Recognition of a Bacteroidales HEPN domain-containing protein by a nanobody

The surface that the nanobody covers on this HEPN domain-containing protein from Bacteroidales is mostly helical. Lysines and a loop arginine give it positive charge, while alanines, phenylalanines and other nonpolar residues offer places to pack.

Target sequence: MFKLKDNTLDLFQEGAKYLATLSKTLERKSRFDNDLLYSIAAMCCEKLFVALLSHYDEIAEHHMPVALYKQAAEVESDLTPEMQDTCRLINRFESICSLDGFGYKTPNDDELRRIILGLQDIHALVKSRVMDNG

Starting nanobody sequence: QVQLQESGGGSVQAGGSLRLSCVASGSTSSIHIMDWYRQAPGKQRELVAGIIGTFIAAYGDFVKGRFTISRDNAKNTVYLQMDSLKPEDTAVYYCAAERLIEDYGLRRYWGHGTQVTVSS

Backbone model:
């Protein structure tokens, strides 16, 4: 319990760091291409959901955004359908094959913007749980 | 407050190698990204490489493949291994760090730069 709270805040802050990199791309061109930005988005999503589950003393049983959402929804009633749609959008770009020429998909700029905005909403919810404001 | 100190610059012949180092000090626990930029006389400062953690790296199109960024988080140090150097790589190389502030904002800090000169 006590160690889980310390780990929870660390996981949340790791997610916040990834989100900071992503959010900057809403204003200016990133040093990272969309393949790397997608990878950063997936890590951000995972860290935020793992932090949320840790807050509820749950251990993440999955790595994929939609599965993490479903597990979290069992203990977190304020997850929204829009947050689920964000997780689905991230899942859509999972690499089928990492080698060039095998057809893996990368989000375009509009899709990435939608992902980033959705992650900001997820971050706000998770912050409200793991950061004791009172 | 983050202070950055570059080292490892110098003069080499074309085809040679140099390794740059940058040590961060001060409020280093919230540093997320460390970068190398360069600026040749009369040109705009341009990204050479950036790294998150120890393994998420990005490179400027013109230097990818010849340079490698790496990071030792325990030492708060970022490195740039520069191989197959060309005269066009002659520039002042600057270390930069971005520190997380509130929620998901970032503040950037710059080092003083180190000169790299590549002769024909």
């Amino acid at each position: 319990m006590f160690k889980l709270k310390d780990n929870t805040l660390d996981l949340f802050q790791e997610g916040a760091k990834y989100l900071a990199t992503l959010s900057k791309t809403l204003e200016r061109k990133s040093r990272f291409d969309n393949d790397l930005l997608y990878s950063i988005a997936a890590m951000c999503c995972e860290k935020l959901f793992v932090a949320l589950l840790s807050h509820y003393d749950e251990i993440a049983e999955h790595h994929m955004p939609v599965a993490l959402y479903k597990q979290a929804a069992e203990v977190e009633s304020d997850l929204t359908p829009e947050m689920q749609d964000t997780c689905r959008l991230i899942n859509r770009f999972e690499s089928i094959c990492s080698l060039d020429g095998f057809g893996y998909k990368t989000p375009n700029d509009d899709e990435l913007r939608r992902i980033i905005l959705g992650l900001q909403d997820i971050h706000a919810l998770v912050k409200s749980r793991v950061m004791d404001n009172g | 407050q983050v202070q950055l100190q570059e080292s490892g610059g110098g003069s080499v012949q074309a085809g040679g190698s140099l390794r740059l180092s940058c040590v961060a000090s001060g409020s280093t626990s919230s540093i997320h990204i460390m970068d190398w930029y360069r600026q040749a006389p009369g040109k705009q400062r341009e990204l050479v490489a950036g790294i998150i953690g120890t393994f998420i790296a990005a490179y400027g199109d013109f230097v990818k493949g010849r340079f490698t960024i790496s990071r030792d988080n325990a030492k708060n140090t970022v490195y740039l291994q520069m191989d197959s150097l060309k005269p066009e790589d002659t520039a002042v190389y600057y270390c930069a760090a971005e520190r997380l502030i509130e929620d998901y904002g970032l503040r950037r800090y710059w080092g003083h730069g180190t000169q790299v000169t590549v002769s024909s």

All structures and binding outcomes here are predictions, with no affinity measurements behind them. Numbering runs sequentially along each chain and follows no antibody scheme. Each candidate is made from, and compared with, the best binder so far, called the parent sequence.

1. The first candidate is H32S+I56V+R108Q. Binder His32, in CDR1, rests against target Lys17 and Tyr18 and hydrogen-bonds to Thr21 and the Lys17 backbone. Ile56, in CDR2, meets target Met43, and Arg108, in CDR3, lies near the like charges of target Lys24 and Arg31. The predicted outcome for binding is a decline, and the parent sequence stays. No reliable pose emerges, though serine may be too short to replace histidine's contacts.

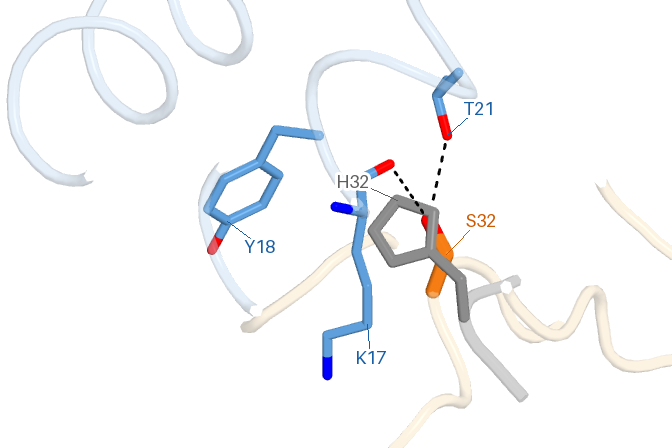
H32S beside target Lys17, Tyr18 and Thr21, with the old side chain gray, the new one orange and target residues blue. Dashes in these pictures mark polar contacts in a single prediction; some don't hold up in repeat predictions, and the text doesn't count them.

2. H32Q+G105T replaces the same histidine along with CDR3 Gly105, which grazes target Ala20. The variant shows poorer predicted binding and is set aside. Glutamine can make hydrogen bonds much as histidine does, but the complex is too uncertain to show whether it does so here.

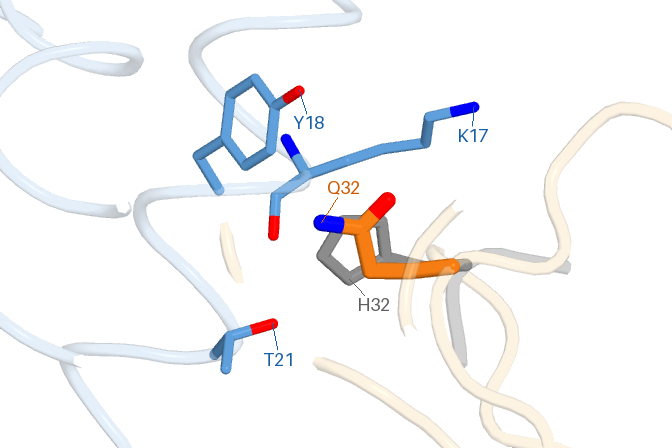
H32Q with target Lys17, Tyr18 and Thr21.

3. H32F+D103S+Y104F alters His32 and two CDR3 residues. Asp103 lies against target His123 and forms a salt bridge with Lys127, while Tyr104 covers target Leu19, Ala20, Ser23, Gln120 and His123. The computed verdict on binding is much worsened, and the candidate is dropped. There is no dependable structure, but losing a charge and several hydrogen-bonding groups at once is a plausible cause.

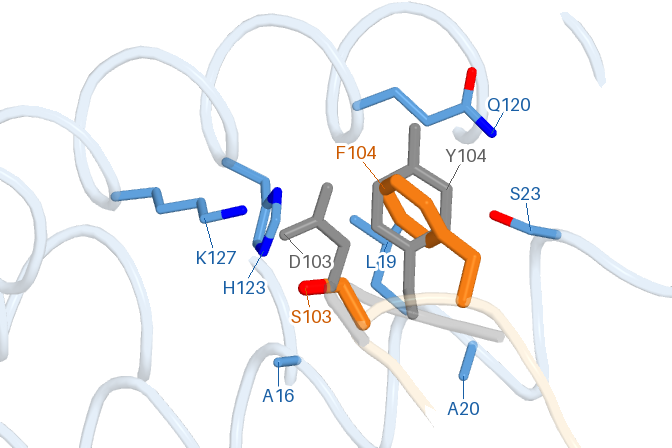
Y104F and D103S near target Leu19, Ala20, His123 and Lys127.

4. In S30N+I31L+R99A, the outgoing Ser30 and Ile31 of CDR1 only brush target Lys17, and Arg99 of CDR3 has no lasting contact. The effect on predicted binding is favorable, and this becomes the parent sequence. Asn30 lightly touches target Gln13 and Lys17, the Leu31 backbone hydrogen-bonds to that lysine, and binder Ile56 gains contact with target Phe32. A better-seated CDR1 may help, as may less positive charge facing a basic surface.

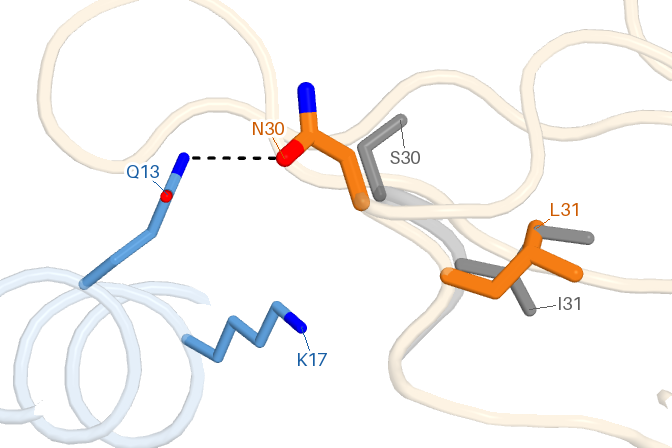
S30N and I31L beside target Gln13 and Lys17.

5. H32Q+D103G replaces the histidine bonded to target Lys17 and Thr21 and the aspartate paired with target Lys127. In modelled binding, the variant is severely impaired, so the parent sequence stands. The binder cannot be placed with confidence, leaving no contacts to explain the result.

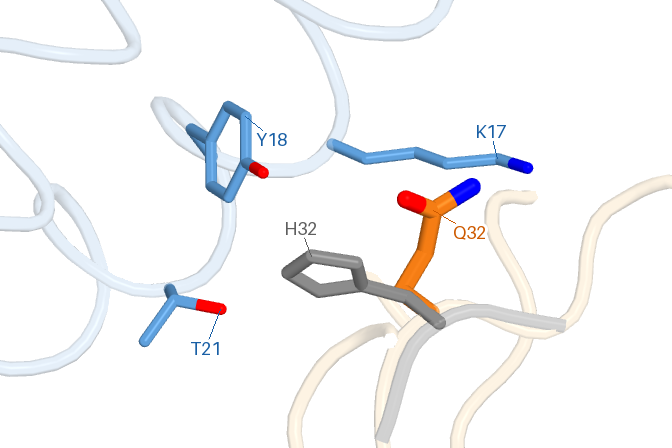
H32Q overlaid on the parent's pose, with target Lys17, Tyr18 and Thr21.

6. H32Q+D103G+G105T makes the same two changes and also replaces Gly105, at the edge of target Ala20. The candidate is classed as affinity-enhancing in prediction and becomes the parent sequence. Gln32 preserves histidine's packing and hydrogen bonds, while Gly103 gives up the salt bridge and skims target Ala16 and His123. Only Thr105 separates this candidate from the previous one, yet it hardly touches target Ala20, so it may act through loop shape. Context evidently matters, since H32Q+G105T is unfavorable in the starting sequence.

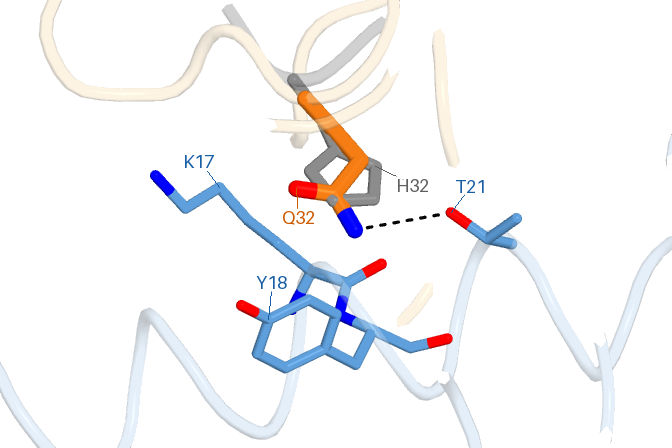
H32Q beside target Lys17, Tyr18 and Thr21.

7. A58V+G103S+Y104F changes CDR2 Ala58, which rests on target Phe32, the lightly engaged Gly103, and Tyr104, still spanning the target helices that bear Leu19 and His123. The predicted outcome is a steep decline in binding, and nothing is kept. Val58 retains its contact and Ser103 hydrogen-bonds to target Lys127, but Phe104 loses target Ala20 and Ser23. Although binder Tyr37 gains a hydrogen bond to target Arg31, binder Gln32 loses its own, suggesting a shift at the expense of CDR1.

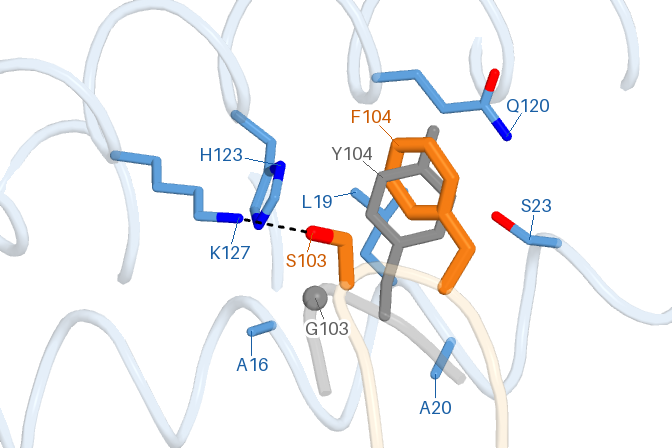
Y104F and G103S among target Leu19, Ala20, Ser23, His123 and Lys127.

8. L31H+Y104L+R108S replaces Leu31, whose backbone bonds to target Lys17, the helix-spanning Tyr104, and Arg108 near target Lys24 and Arg31. The variant shows far poorer predicted binding and is discarded. His31 hydrogen-bonds to target Glu14 and Tyr18, Leu104 meets target Ala16, Leu19, Ala20 and His123, and Ser108 makes no stable contact. Binder Gln32 again loses its hydrogen bonds, which, with the missing aromatic ring, may outweigh the gains.

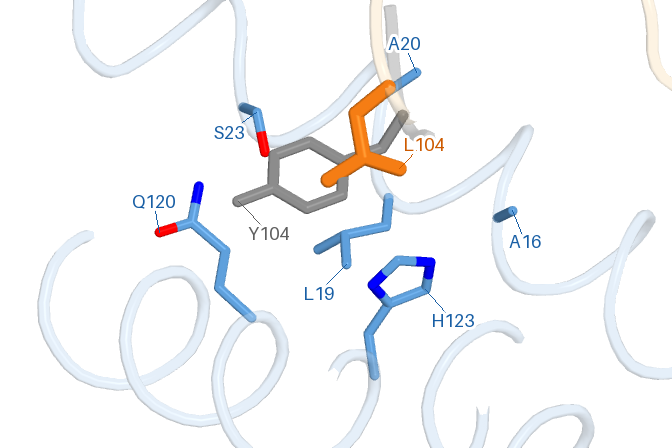
Y104L with target Ala16, Leu19, Ala20 and His123.

9. L100V+Y104T shortens two CDR3 side chains: Leu100, lying on target Ala16 and Lys17, and Tyr104, reaching to target Gln120 and His123. The computed verdict is greatly worsened binding, and the parent sequence remains. Val100 keeps only target Lys17, and Thr104 meets only target Ala16 and Ala20. The smaller residues probably cannot bridge the two helices.

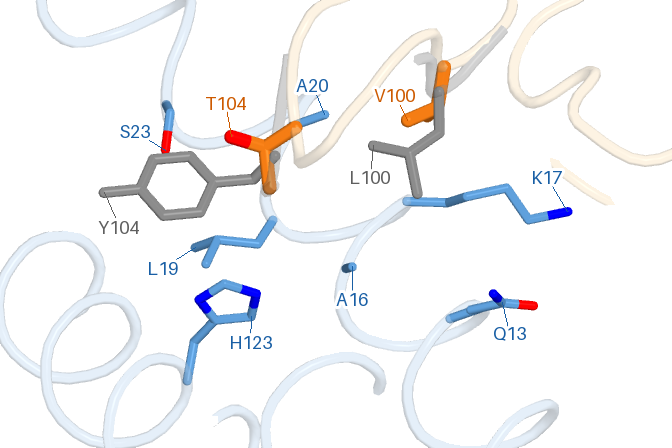
Y104T and L100V near target Ala16, Lys17, Ala20 and His123.

10. I33Q+E98W+Y104L changes Tyr104 together with CDR1 Ile33, which leans on target Arg31, and CDR3 Glu98, which forms salt bridges with target Lys24 and Arg31. The effect on predicted binding is strongly detrimental, and the candidate is dropped. No trustworthy pose is available, but bulky, neutral tryptophan cannot supply glutamate's charge pairing.

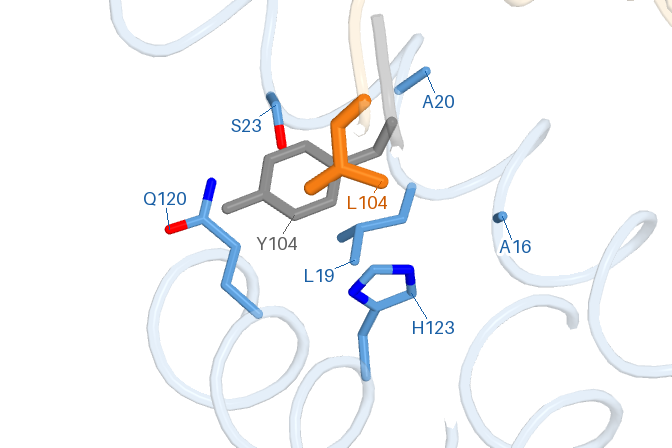
Y104L beside target Leu19, Ala20, Ser23, Gln120 and His123.

11. D35G+L100F+R108L replaces CDR1 Asp35, salt-bridged to target Arg31, along with Leu100 on target Ala16 and Lys17, and Arg108 beside the basic patch. In modelled binding, the variant is heavily impaired and is not retained. Its placement is uncertain; the lost salt bridge or crowding by the new ring could be responsible.

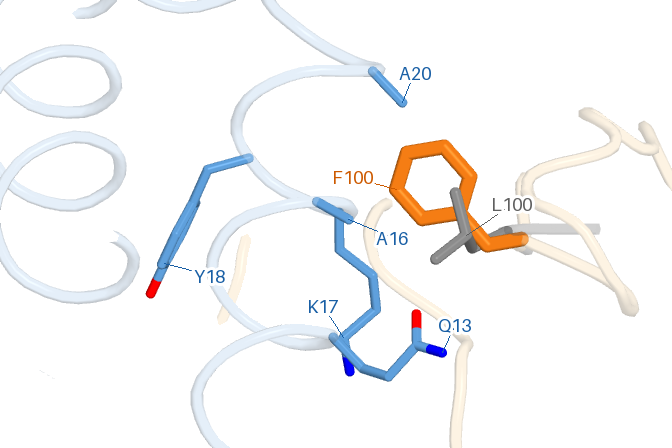
L100F overlaid on the parent's pose, with target Gln13, Ala16, Lys17 and Ala20.

12. I101T+Y104F changes CDR3 Ile101, which has no persistent contact, and Tyr104, on target Leu19, Ala20, Ser23, Gln120 and His123. The prediction classes it as affinity-enhancing, and it becomes the parent sequence. Phe104 occupies a different site, among target Phe12, Ala16, His123, Lys127 and Met131, and binder Ile33, Asp35 and Leu106 gain packing. Losing the hydroxyl plausibly suits this more nonpolar site. Y104F also appears in unfavorable candidates 3 and 7, so the move may require Thr101, or the flexible Gly103 where those have serine.

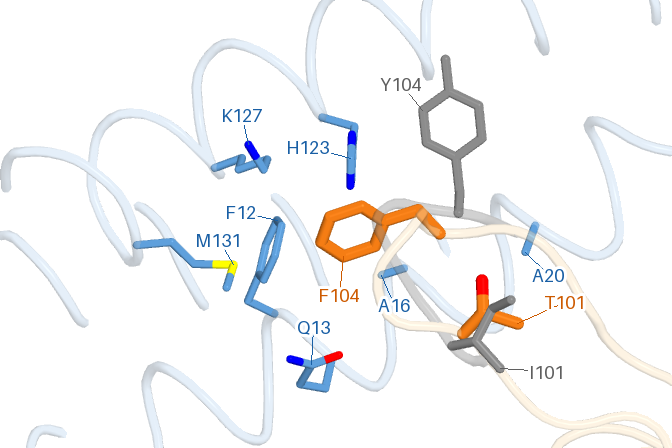
Y104F and I101T with target Phe12, Ala16, His123, Lys127 and Met131.

13. Q32H+I52L+T54S changes Gln32, bonded to target Lys17 and Thr21, and two CDR2 residues: Ile52, against target Phe32 and Ile40, and Thr54, with no regular partner. The predicted outcome for binding is a decline, so the parent sequence stays. His32 keeps the hydrogen bonds and Ser54 remains unengaged, but Leu52 trades target Phe32 for Tyr18. Binder Leu106 also loses target Thr21 and Lys24, so altered packing may be the cost.

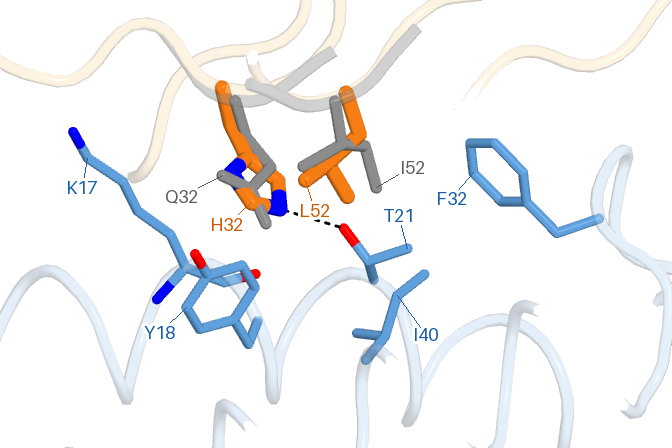
Q32H and I52L among target Lys17, Tyr18, Thr21, Phe32 and Ile40.

14. D35Y+L100F+R108Q replaces Asp35, paired with target Arg31, Leu100 on target Ala16 and Lys17, and Arg108 near target Lys24 and Arg31. The computed verdict is much worsened binding, and the candidate is set aside without a credible pose. Like candidate 11, it removes the acid and adds Phe100, so these two suspects cannot be separated.

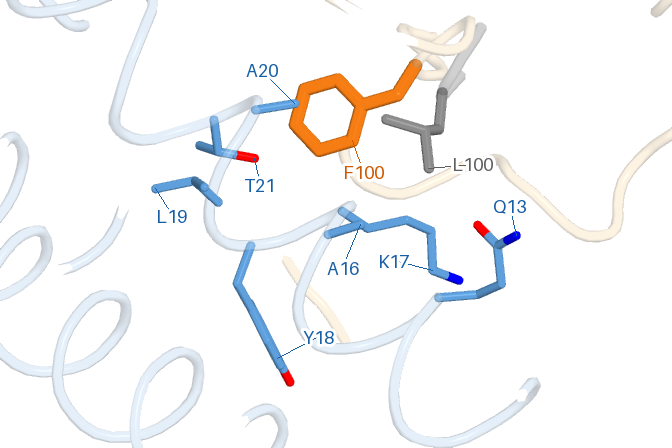
L100F overlaid on the parent's pose, near target Ala16, Lys17, Ala20 and Thr21.

15. Q32F+I33V+I52L changes the hydrogen-bonding Gln32, Ile33 on target Arg31 and Phe32, and Ile52 on target Phe32 and Ile40. The effect on predicted binding is very detrimental, and none is carried forward. The binder's new phenylalanine lies against target Lys17 and Tyr18, Val33 keeps only target Arg31, and Leu52 adds target Tyr18. The hydrogen bonds from binder position 32 and the Leu31 backbone disappear, probably loosening CDR1.

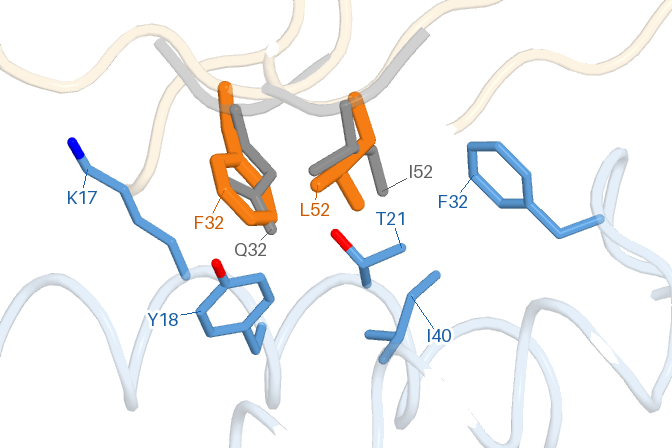
I52L and Q32F with target Lys17, Tyr18, Thr21, Phe32 and Ile40.

16. A58L+F104V+T105R changes Ala58 on target Phe32, Phe104 in the site lined by target Phe12 and Met131, and Thr105 beside target Ala20. The effect on computed binding is sharply detrimental, and the parent sequence stands. The pose is unresolved, but valine may underfill the aromatic site, leucine may crowd CDR2, and arginine brings positive charge toward a basic surface.

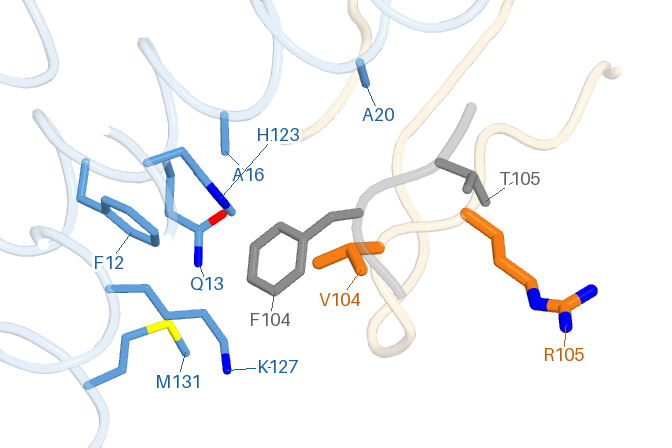
F104V and T105R overlaid on the parent's pose, with target Phe12, Ala20, His123 and Met131.

The best design overall is candidate 12, predicted to bind far better than the start. It carries S30N+I31L+H32Q+R99A+I101T+D103G+Y104F+G105T.

Final sequence: QVQLQESGGGSVQAGGSLRLSCVASGSTSNLQIMDWYRQAPGKQRELVAGIIGTFIAAYGDFVKGRFTISRDNAKNTVYLQMDSLKPEDTAVYYCAAEALTEGFTLRRYWGHGTQVTVSS

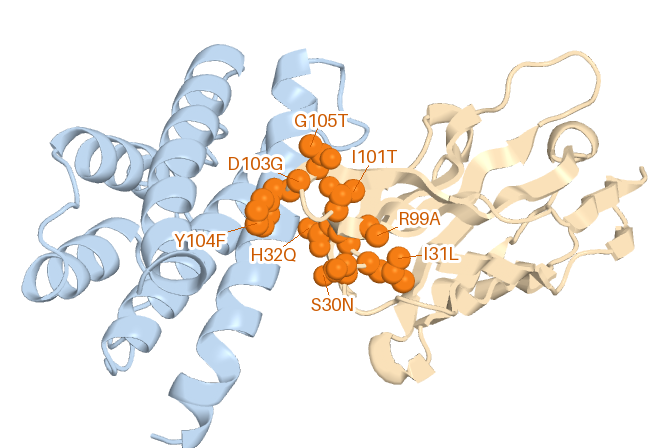
The whole final complex, with the target pale blue, the binder pale orange and side chains that differ from the start as orange spheres.

Against this target, the predictions favor polar anchors flanked by fitted nonpolar packing. Binder position 32 suits glutamine or histidine, which hydrogen-bond to target Thr21 and the Lys17 backbone, with support from the binder's Leu31 backbone. Acidic Asp35 and Glu98 in the binder answer target Arg31, and the glutamate also reaches target Lys24. Binder Ile33, Ile52, Phe55, Ile56 and Ala58 cover the nonpolar patch of target Phe32, Leu36, Ile40 and Met43. In CDR3, Leu100 and Leu106 lie along the target helix from Ala16 to Lys24, and position 104 favors an aromatic ring, best as phenylalanine accompanied by Thr101, Gly103 and Thr105.

The predictions disfavor candidates that lose the CDR1 hydrogen bonds, remove either anchoring acid, resize Leu100, enlarge Ala58 or put a nonaromatic residue at 104. No candidate that replaces binder Arg108 improves, despite the like charges nearby. Because these changes all come in combinations, each caution is an inference about the individual position.